# A nanobody against the β-sheet face of CyaY

A tryptophan stood out on the β-sheet of CyaY, an iron-sulfur cluster assembly protein from Histophilus somni. Its broad indole ring lay among small and polar residues, at the site occupied by the nanobody in this study.

Target sequence: MNIAEYHQNIEQVWLQIEEQLEEQGCDVDCDTQGSVFTITFADRSQIVVNKQEPLLELWLASKAGGFHFAFKNNQWIAQDGKLFWQCLEQACLAHGEQVSFS

Starting nanobody: QVQLQESGGGLVQAGGSLRLSCATSTHLSNINAMAWFRQAPGKEREFVAVLVLVVDGADYANSVKNRFTISRDNAKNTVYLQMNSLKPEDTAVYYCAARRKPGISPFEGDYDNWGQGTQVTVSS

Predicted starting complex, target first:
């Protein structure tokens, strides 16, 4: 995967996050600044998702910890086999918002 | 601008524990992330752990996962690294670093401010 494809794949992730949070009525604000996508919940707590371009990875940081995903087989997947979308659903749930990204 | 001071290093036997402290010259609310890096003799500086203060979440290098815990005390403007089950390969100078820009990074070049380092030596 080249750098242009990497950024295109990440932009699809940003779009999907925003679309599903809006469609499913979640009380959140989303903001993108450079390589960083931030989800802010009603209690002002946050989840951060950022590009890690030198590694061609997608990184998720939340109260549950940090997760690192590579793009393989058309999926964002961690070394231990966890999927980005599942980890993001669990993180949102810990902040009080039930949402499905699948 | 932001000054960082590490403390708590020393000599410890393998299997032992040690707690490092990093005091900051500013309130932790002014910092996006605080990290620990380490450098063993003859090696490049490597990422150990980061606390992303805005999400109150931690991330760890695989080599220290489940043995080290990063935490904070907002009242003292201090970040800690609790190191358990120490191994001789953990011997290094440990540095704390601050990042004011948003996001998480394992790369030393993405951190704005650094402490002077504290020596940790783990004997067999």

Nothing was tested at the bench: all structures and all effects on binding were computed. Residues were numbered sequentially along each chain, without an antibody numbering scheme.

In the starting model, the nanobody's CDR3 placed I104 and P106 against that tryptophan, target W59, while its CDR2 lay along target residues from A61 to H68. This design was the first baseline, the best so far, on which each candidate was built and against which it was judged.

## V52M and F107L

With V52M in CDR2 and F107L in CDR3, predicted affinity was lower. The methionine reached target A61 and G65, where valine had made no lasting contact, but the leucine kept only P54 of the target's helical pair P54 and L55. Binder A58 also lost its backbone hydrogen bond to target G66, and binder D59 its packing against target H68. Neither replacement could be blamed individually.

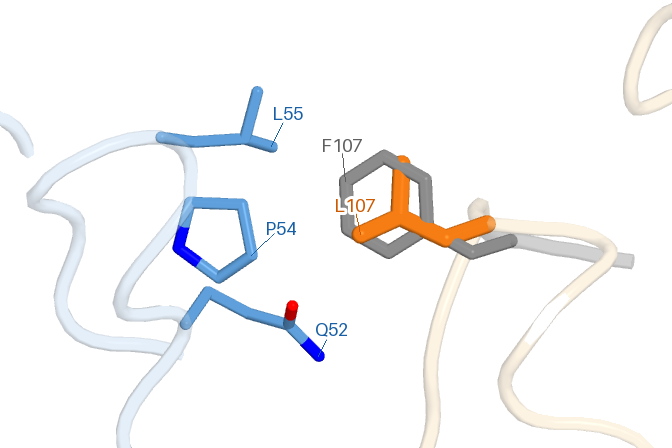
F107L near target Q52, P54 and L55, with the old side chain gray, the new one orange and target residues blue. Dashes in these pictures mark polar contacts in a single prediction; the discussion ignores those that don't recur across predictions.

## D59E and F107Y

D59E and F107Y together greatly reduced predicted binding. Binder D59 had rested against target G66 and H68, hydrogen-bonding to the histidine, while F107 covered target P54 and L55. With a longer acid and an added ring hydroxyl, the nanobody could not be placed reliably, leaving the cause unresolved.

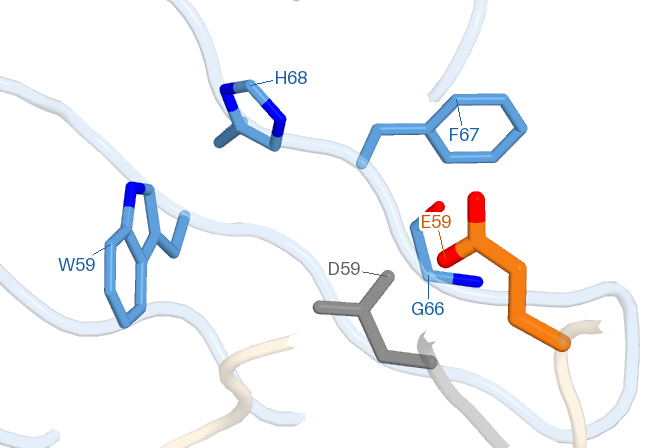
D59E beside target W59, G66, F67 and H68.

## V55L

The single CDR2 replacement V55L was strongly disfavored by the calculation. Valine had nestled among target Q46, I47, V48, A61 and S62, whereas leucine gave no dependable binding geometry. Leucine is longer and branches farther from the backbone, which may have suited this niche poorly.

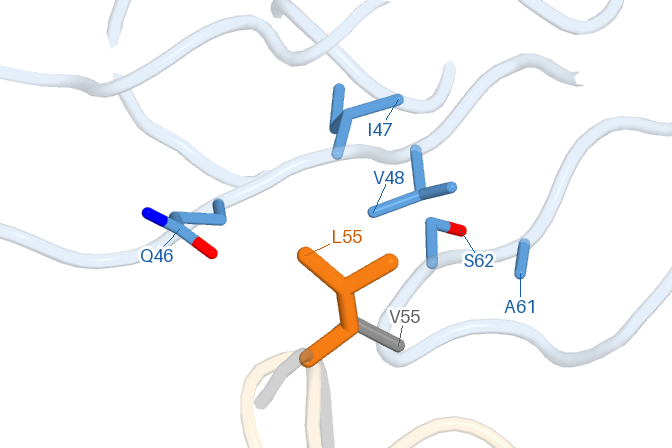
V55L, laid onto the earlier design's pose, among target Q46, I47, V48, A61 and S62.

## V55I and A58E

Predicted affinity fell sharply for V55I with A58E, and the complex again became uncertain. Isoleucine preserved valine's branching but added bulk beside target V48 and A61. Glutamate put a charge on the residue whose backbone had paired with target G66. Either could have been responsible.

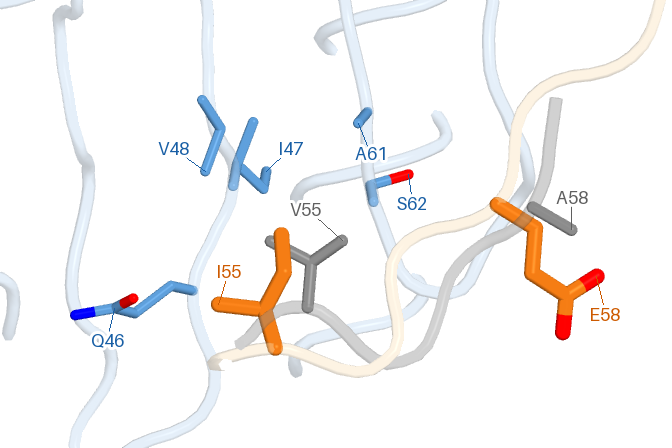
V55I and A58E, with target Q46, I47, V48, A61 and S62.

## G57P

G57P, also in CDR2, underperformed badly in silico. The glycine had only brushed target S62 and K63, yet its replacement left no credible pose. Proline restricts the backbone and lacks an amide hydrogen, so it plausibly distorted the loop between binder V55 and A58.

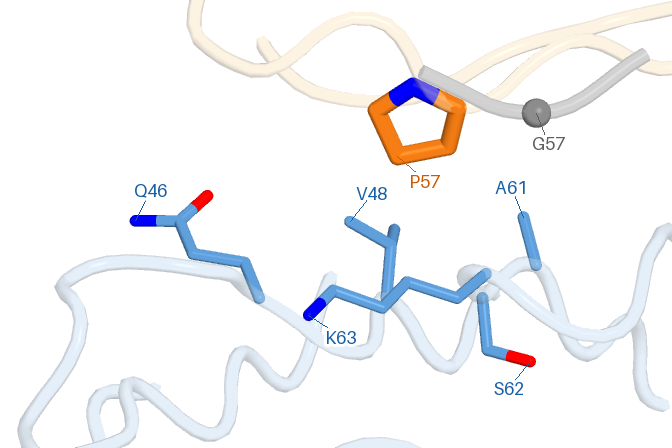
G57P with target V48, A61, S62 and K63.

## P102T

Predicted affinity decreased with P102T in CDR3. Threonine touched target V36 just as proline had, and binder I104 even gained contact with target A61. The contacts did not explain the decline, though proline's rigidity may have helped shape the loop.

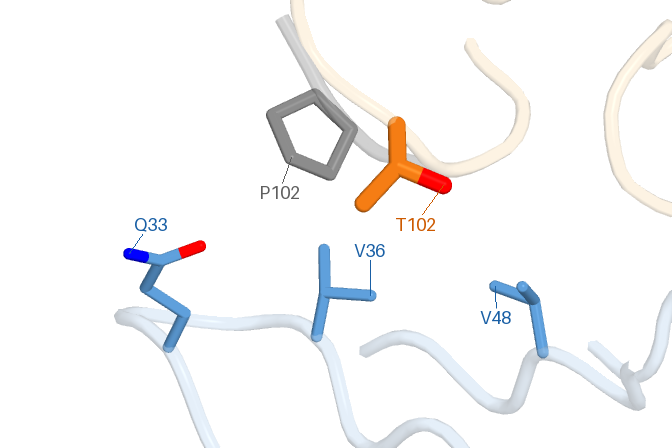
P102T near target Q33, V36 and V48.

## V54T and F107L

Pairing V54T in CDR2 with F107L improved predicted binding, and this candidate became the baseline. Valine had grazed target Q46 and V48, while the similarly shaped but polar threonine made no persistent contact. Leucine covered both target P54 and L55, so that patch did not seem to need an aromatic ring.

Binder V55 traded its contacts with target I47 and V48 for a backbone hydrogen bond to target K63. Binder V52 met target A61, and binder D59 shifted its packing from target H68 to target W59. This resettling of CDR2 may have mattered, but the credit belonged to the pair.

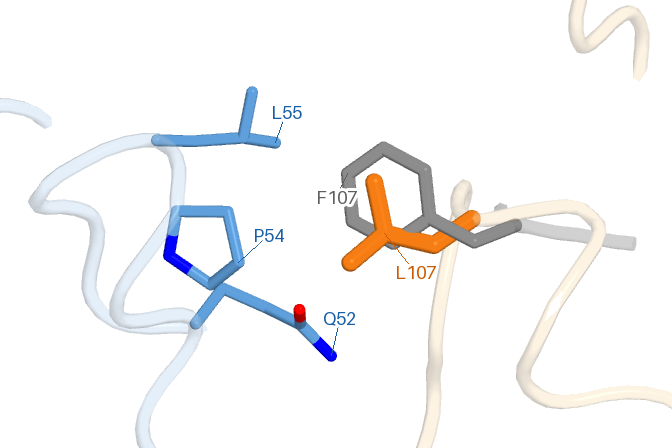
F107L against target Q52, P54 and L55.

## I104V and S105D

The calculation heavily disfavored the CDR3 replacements I104V and S105D. Isoleucine had lain on target W59 and A61, with backbone hydrogen bonds to target N50 and Q52, and serine had also bonded to Q52. Shortening the hydrophobic side chain while turning a hydroxyl into an acid left the binding mode undetermined.

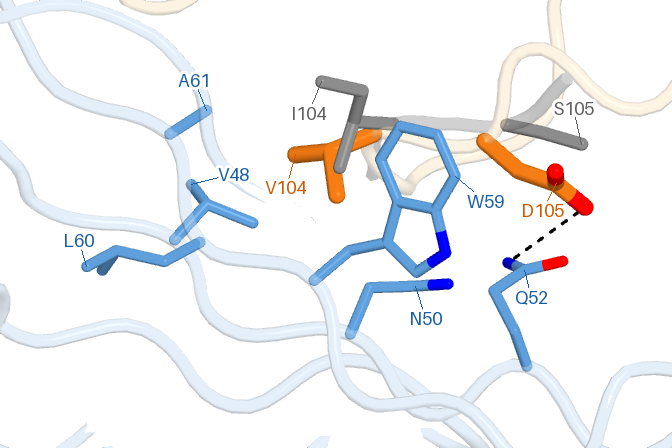
I104V and S105D among target N50, Q52, W59 and A61.

## N30D and I104F

The candidate carrying N30D in CDR1 and I104F had lower predicted affinity. Position 30 stayed clear of the target. Phenylalanine kept the backbone bonds and spread onto target N50 and L60, while binder V55 and P102 regained contacts. However, binder D59 lost target W59 and F67, and framework N62 lost its hydrogen bond to target Q79. Gains on one side may have been paid for on the other.

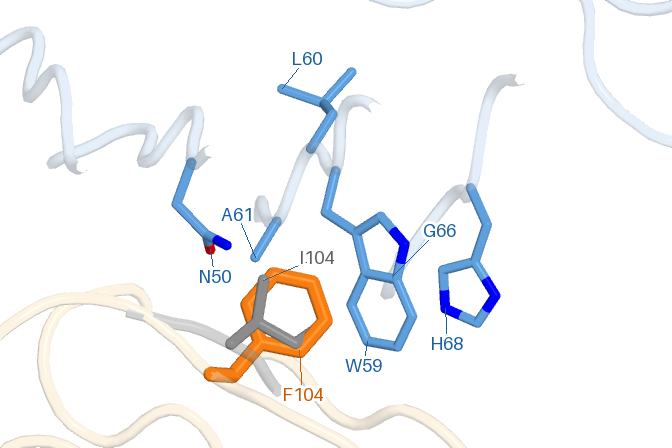
I104F with target N50, W59, L60 and A61.

## R99S and G109E

Predicted affinity increased with R99S and G109E, and both CDR3 replacements entered the baseline. Neither position engaged the target consistently before or after, so contacts offered no explanation. The pair made the loop more negative and might have altered its conformation or its long-range electrostatics.

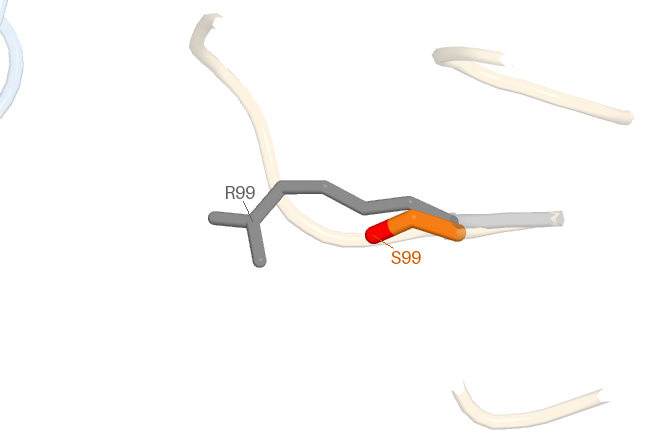
R99S, with no target residue close enough to be drawn.

## M34I and I104F

Combining M34I in CDR1 with I104F made predicted affinity much lower. Position 34 had no sustained target contact in either form. The phenylalanine retained target W59 and A61 and extended to G65 and G66, but the hydrogen bonds from binder V55 to target K63 and from binder S105 to target Q52 disappeared. Binder D59 also left the tryptophan. The ring may have displaced its neighbors, although an internal effect of M34I was also possible.

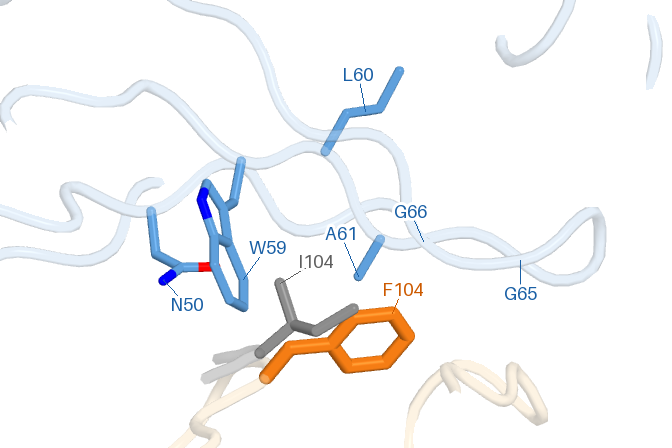
I104F with target W59, A61, G65 and G66.

## V52M and I104F

Predicted binding was essentially unchanged by V52M with I104F, so the baseline stood. Methionine turned a glancing contact with target A61 into packing on A61 and G65. Phenylalanine kept its backbone bonds but exchanged target W59 for V48. Binder V55 gained packing, whereas binder D59, N62 and L107 lost contact with target W59, Q79 and L55, respectively. Gains and losses appeared to cancel.

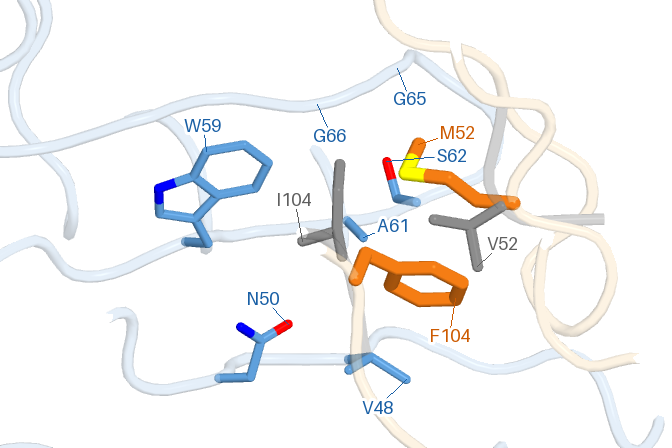
I104F and V52M among target V48, W59, A61 and G65.

## G57Y and D59W

G57Y with D59W caused a steep decrease in predicted affinity, and no trustworthy complex emerged. The glycine had skimmed target S62, and the aspartate had fitted against target W59, G66 and F67 while bonding to H68. Two large aromatic side chains probably crowded this stretch of CDR2.

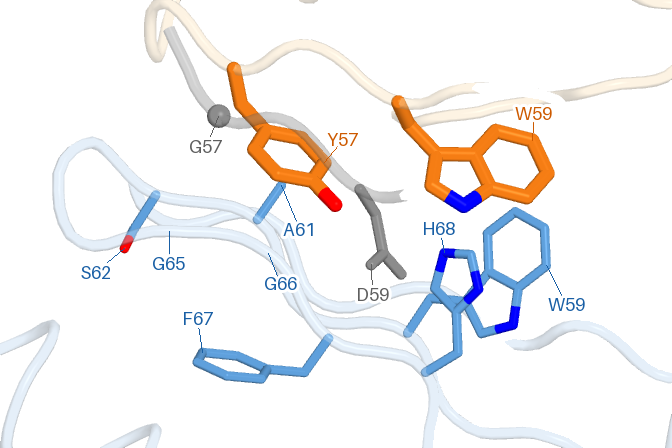
D59W and G57Y near target W59, S62, G66, F67 and H68.

## D56S and G57N

The milder-looking pair D56S and G57N also underperformed by a wide margin in silico, with no well-defined pose. Both original residues had only brushed target S62, and D56 also K63. The loop may have depended on glycine's backbone freedom, consistent with the proline and tyrosine candidates, though removing the acid near a target lysine could also have contributed.

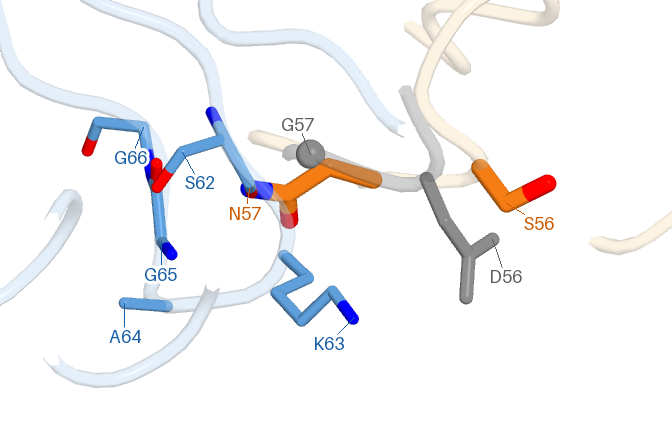
G57N and D56S beside target S62, K63 and A64.

## D59V

D59V alone outperformed the baseline in silico and took its place. Valine gave up aspartate's hydrogen bond to target H68 but kept the packing against target W59, G66 and F67. The framework joined in: F47 met target W59, and both N62 and the backbone of Y60 hydrogen-bonded to target H68. In CDR3, S105 lost its bond to target Q52 and L107 its contact with target L55.

A compact hydrophobic side chain probably suited these aromatic surroundings better than a carboxylate, which is costly to strip of water. The histidine, meanwhile, had found other partners.

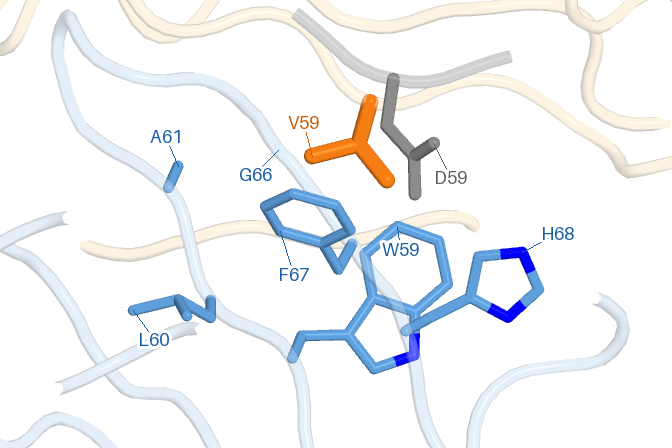
D59V against target W59, G66, F67 and H68.

## L107M

L107M left predicted affinity about level and was not carried forward. Methionine rested on target P54 as leucine had, suggesting that either nonpolar side chain could cover the proline ring.

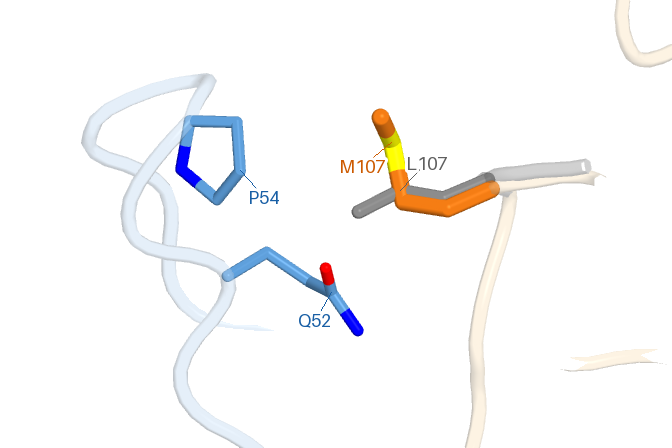
L107M near target Q52 and P54.

## V50S

Predicted binding was greatly reduced by V50S in CDR2. Valine had made only a light contact with target W59, and serine lost it. Binder V59 also parted from target F67, and binder I104 stopped packing against target N50. The valine may have supported the hydrophobic cluster around the tryptophan, a role that a small polar residue would fill poorly.

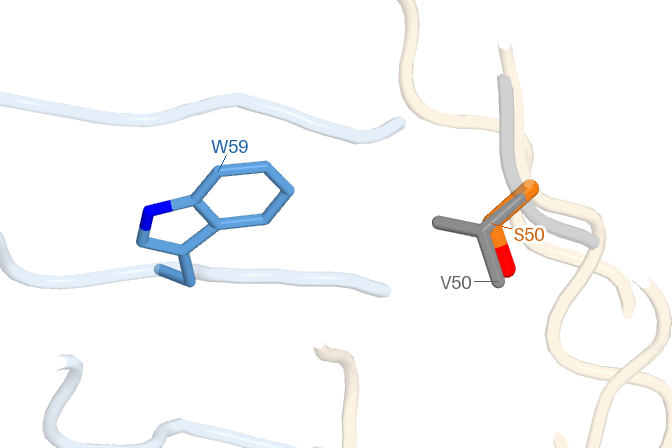
V50S beside target W59.

## V55L and L107I

V55L together with L107I gave far lower predicted affinity. Isoleucine preserved the contact with target P54. Leucine at 55 kept target A61 and S62 but swapped Q46 for V48 and lost the backbone bond to K63, while binder V59 lost target F67. Given the earlier result for V55L alone, it was the likelier cause.

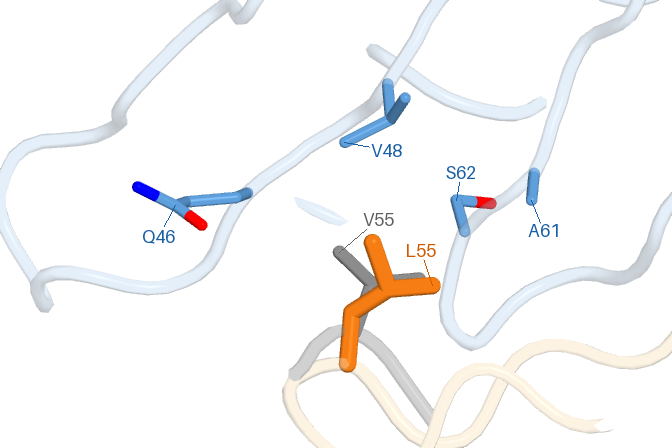
V55L among target Q46, V48, A61 and S62.

## G103V

G103V in CDR3 was disfavored by the calculation. Glycine had lightly touched target V36, V48 and N50, whereas valine settled against V36 alone. A branched side chain may have strained the backbone next to binder I104, outweighing the firmer contact.

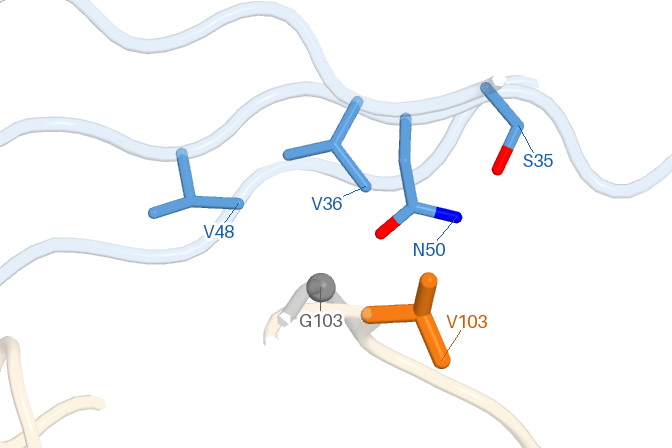
G103V near target S35, V36, V48 and N50.

## The resulting design and its site

The best design carried V54T, F107L, R99S, G109E and D59V. Its predicted affinity was far higher than that of the starting nanobody, and its interface was modelled with confidence.

Final sequence: QVQLQESGGGLVQAGGSLRLSCATSTHLSNINAMAWFRQAPGKEREFVAVLVLTVDGAVYANSVKNRFTISRDNAKNTVYLQMNSLKPEDTAVYYCAASRKPGISPLEEDYDNWGQGTQVTVSS

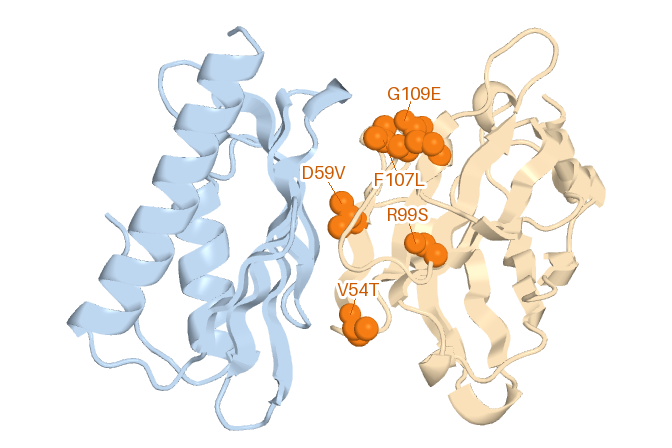
The final complex, with the target pale blue, the binder pale orange and side chains that differ from the start as orange spheres.

The predictions favored a hydrophobic collar around target W59, formed by binder F47, V59, I104 and P106 and apparently supported by V50. Position 59 did best with a compact nonpolar side chain. Isoleucine remained the choice at 104, since no phenylalanine candidate improved on it. Binder 107 covered target P54 about equally well with leucine or methionine.

Main-chain hydrogen bonds completed the modelled fit: binder V55 to target K63, A58 to G66, Y60 to H68, and I104 to N50 and Q52. At the rim, framework N62 bonded to target H68 and Q79, and framework K65 formed a salt bridge with target D80.

The calculations favored keeping valine at binder 55, glycine at 57 and 103, and proline at 102, along with the unexplained pair S99 and E109. They argued against extra bulk at binder positions 55 to 59, serine at 50, and restricting the loop glycines, even where those residues scarcely met the target.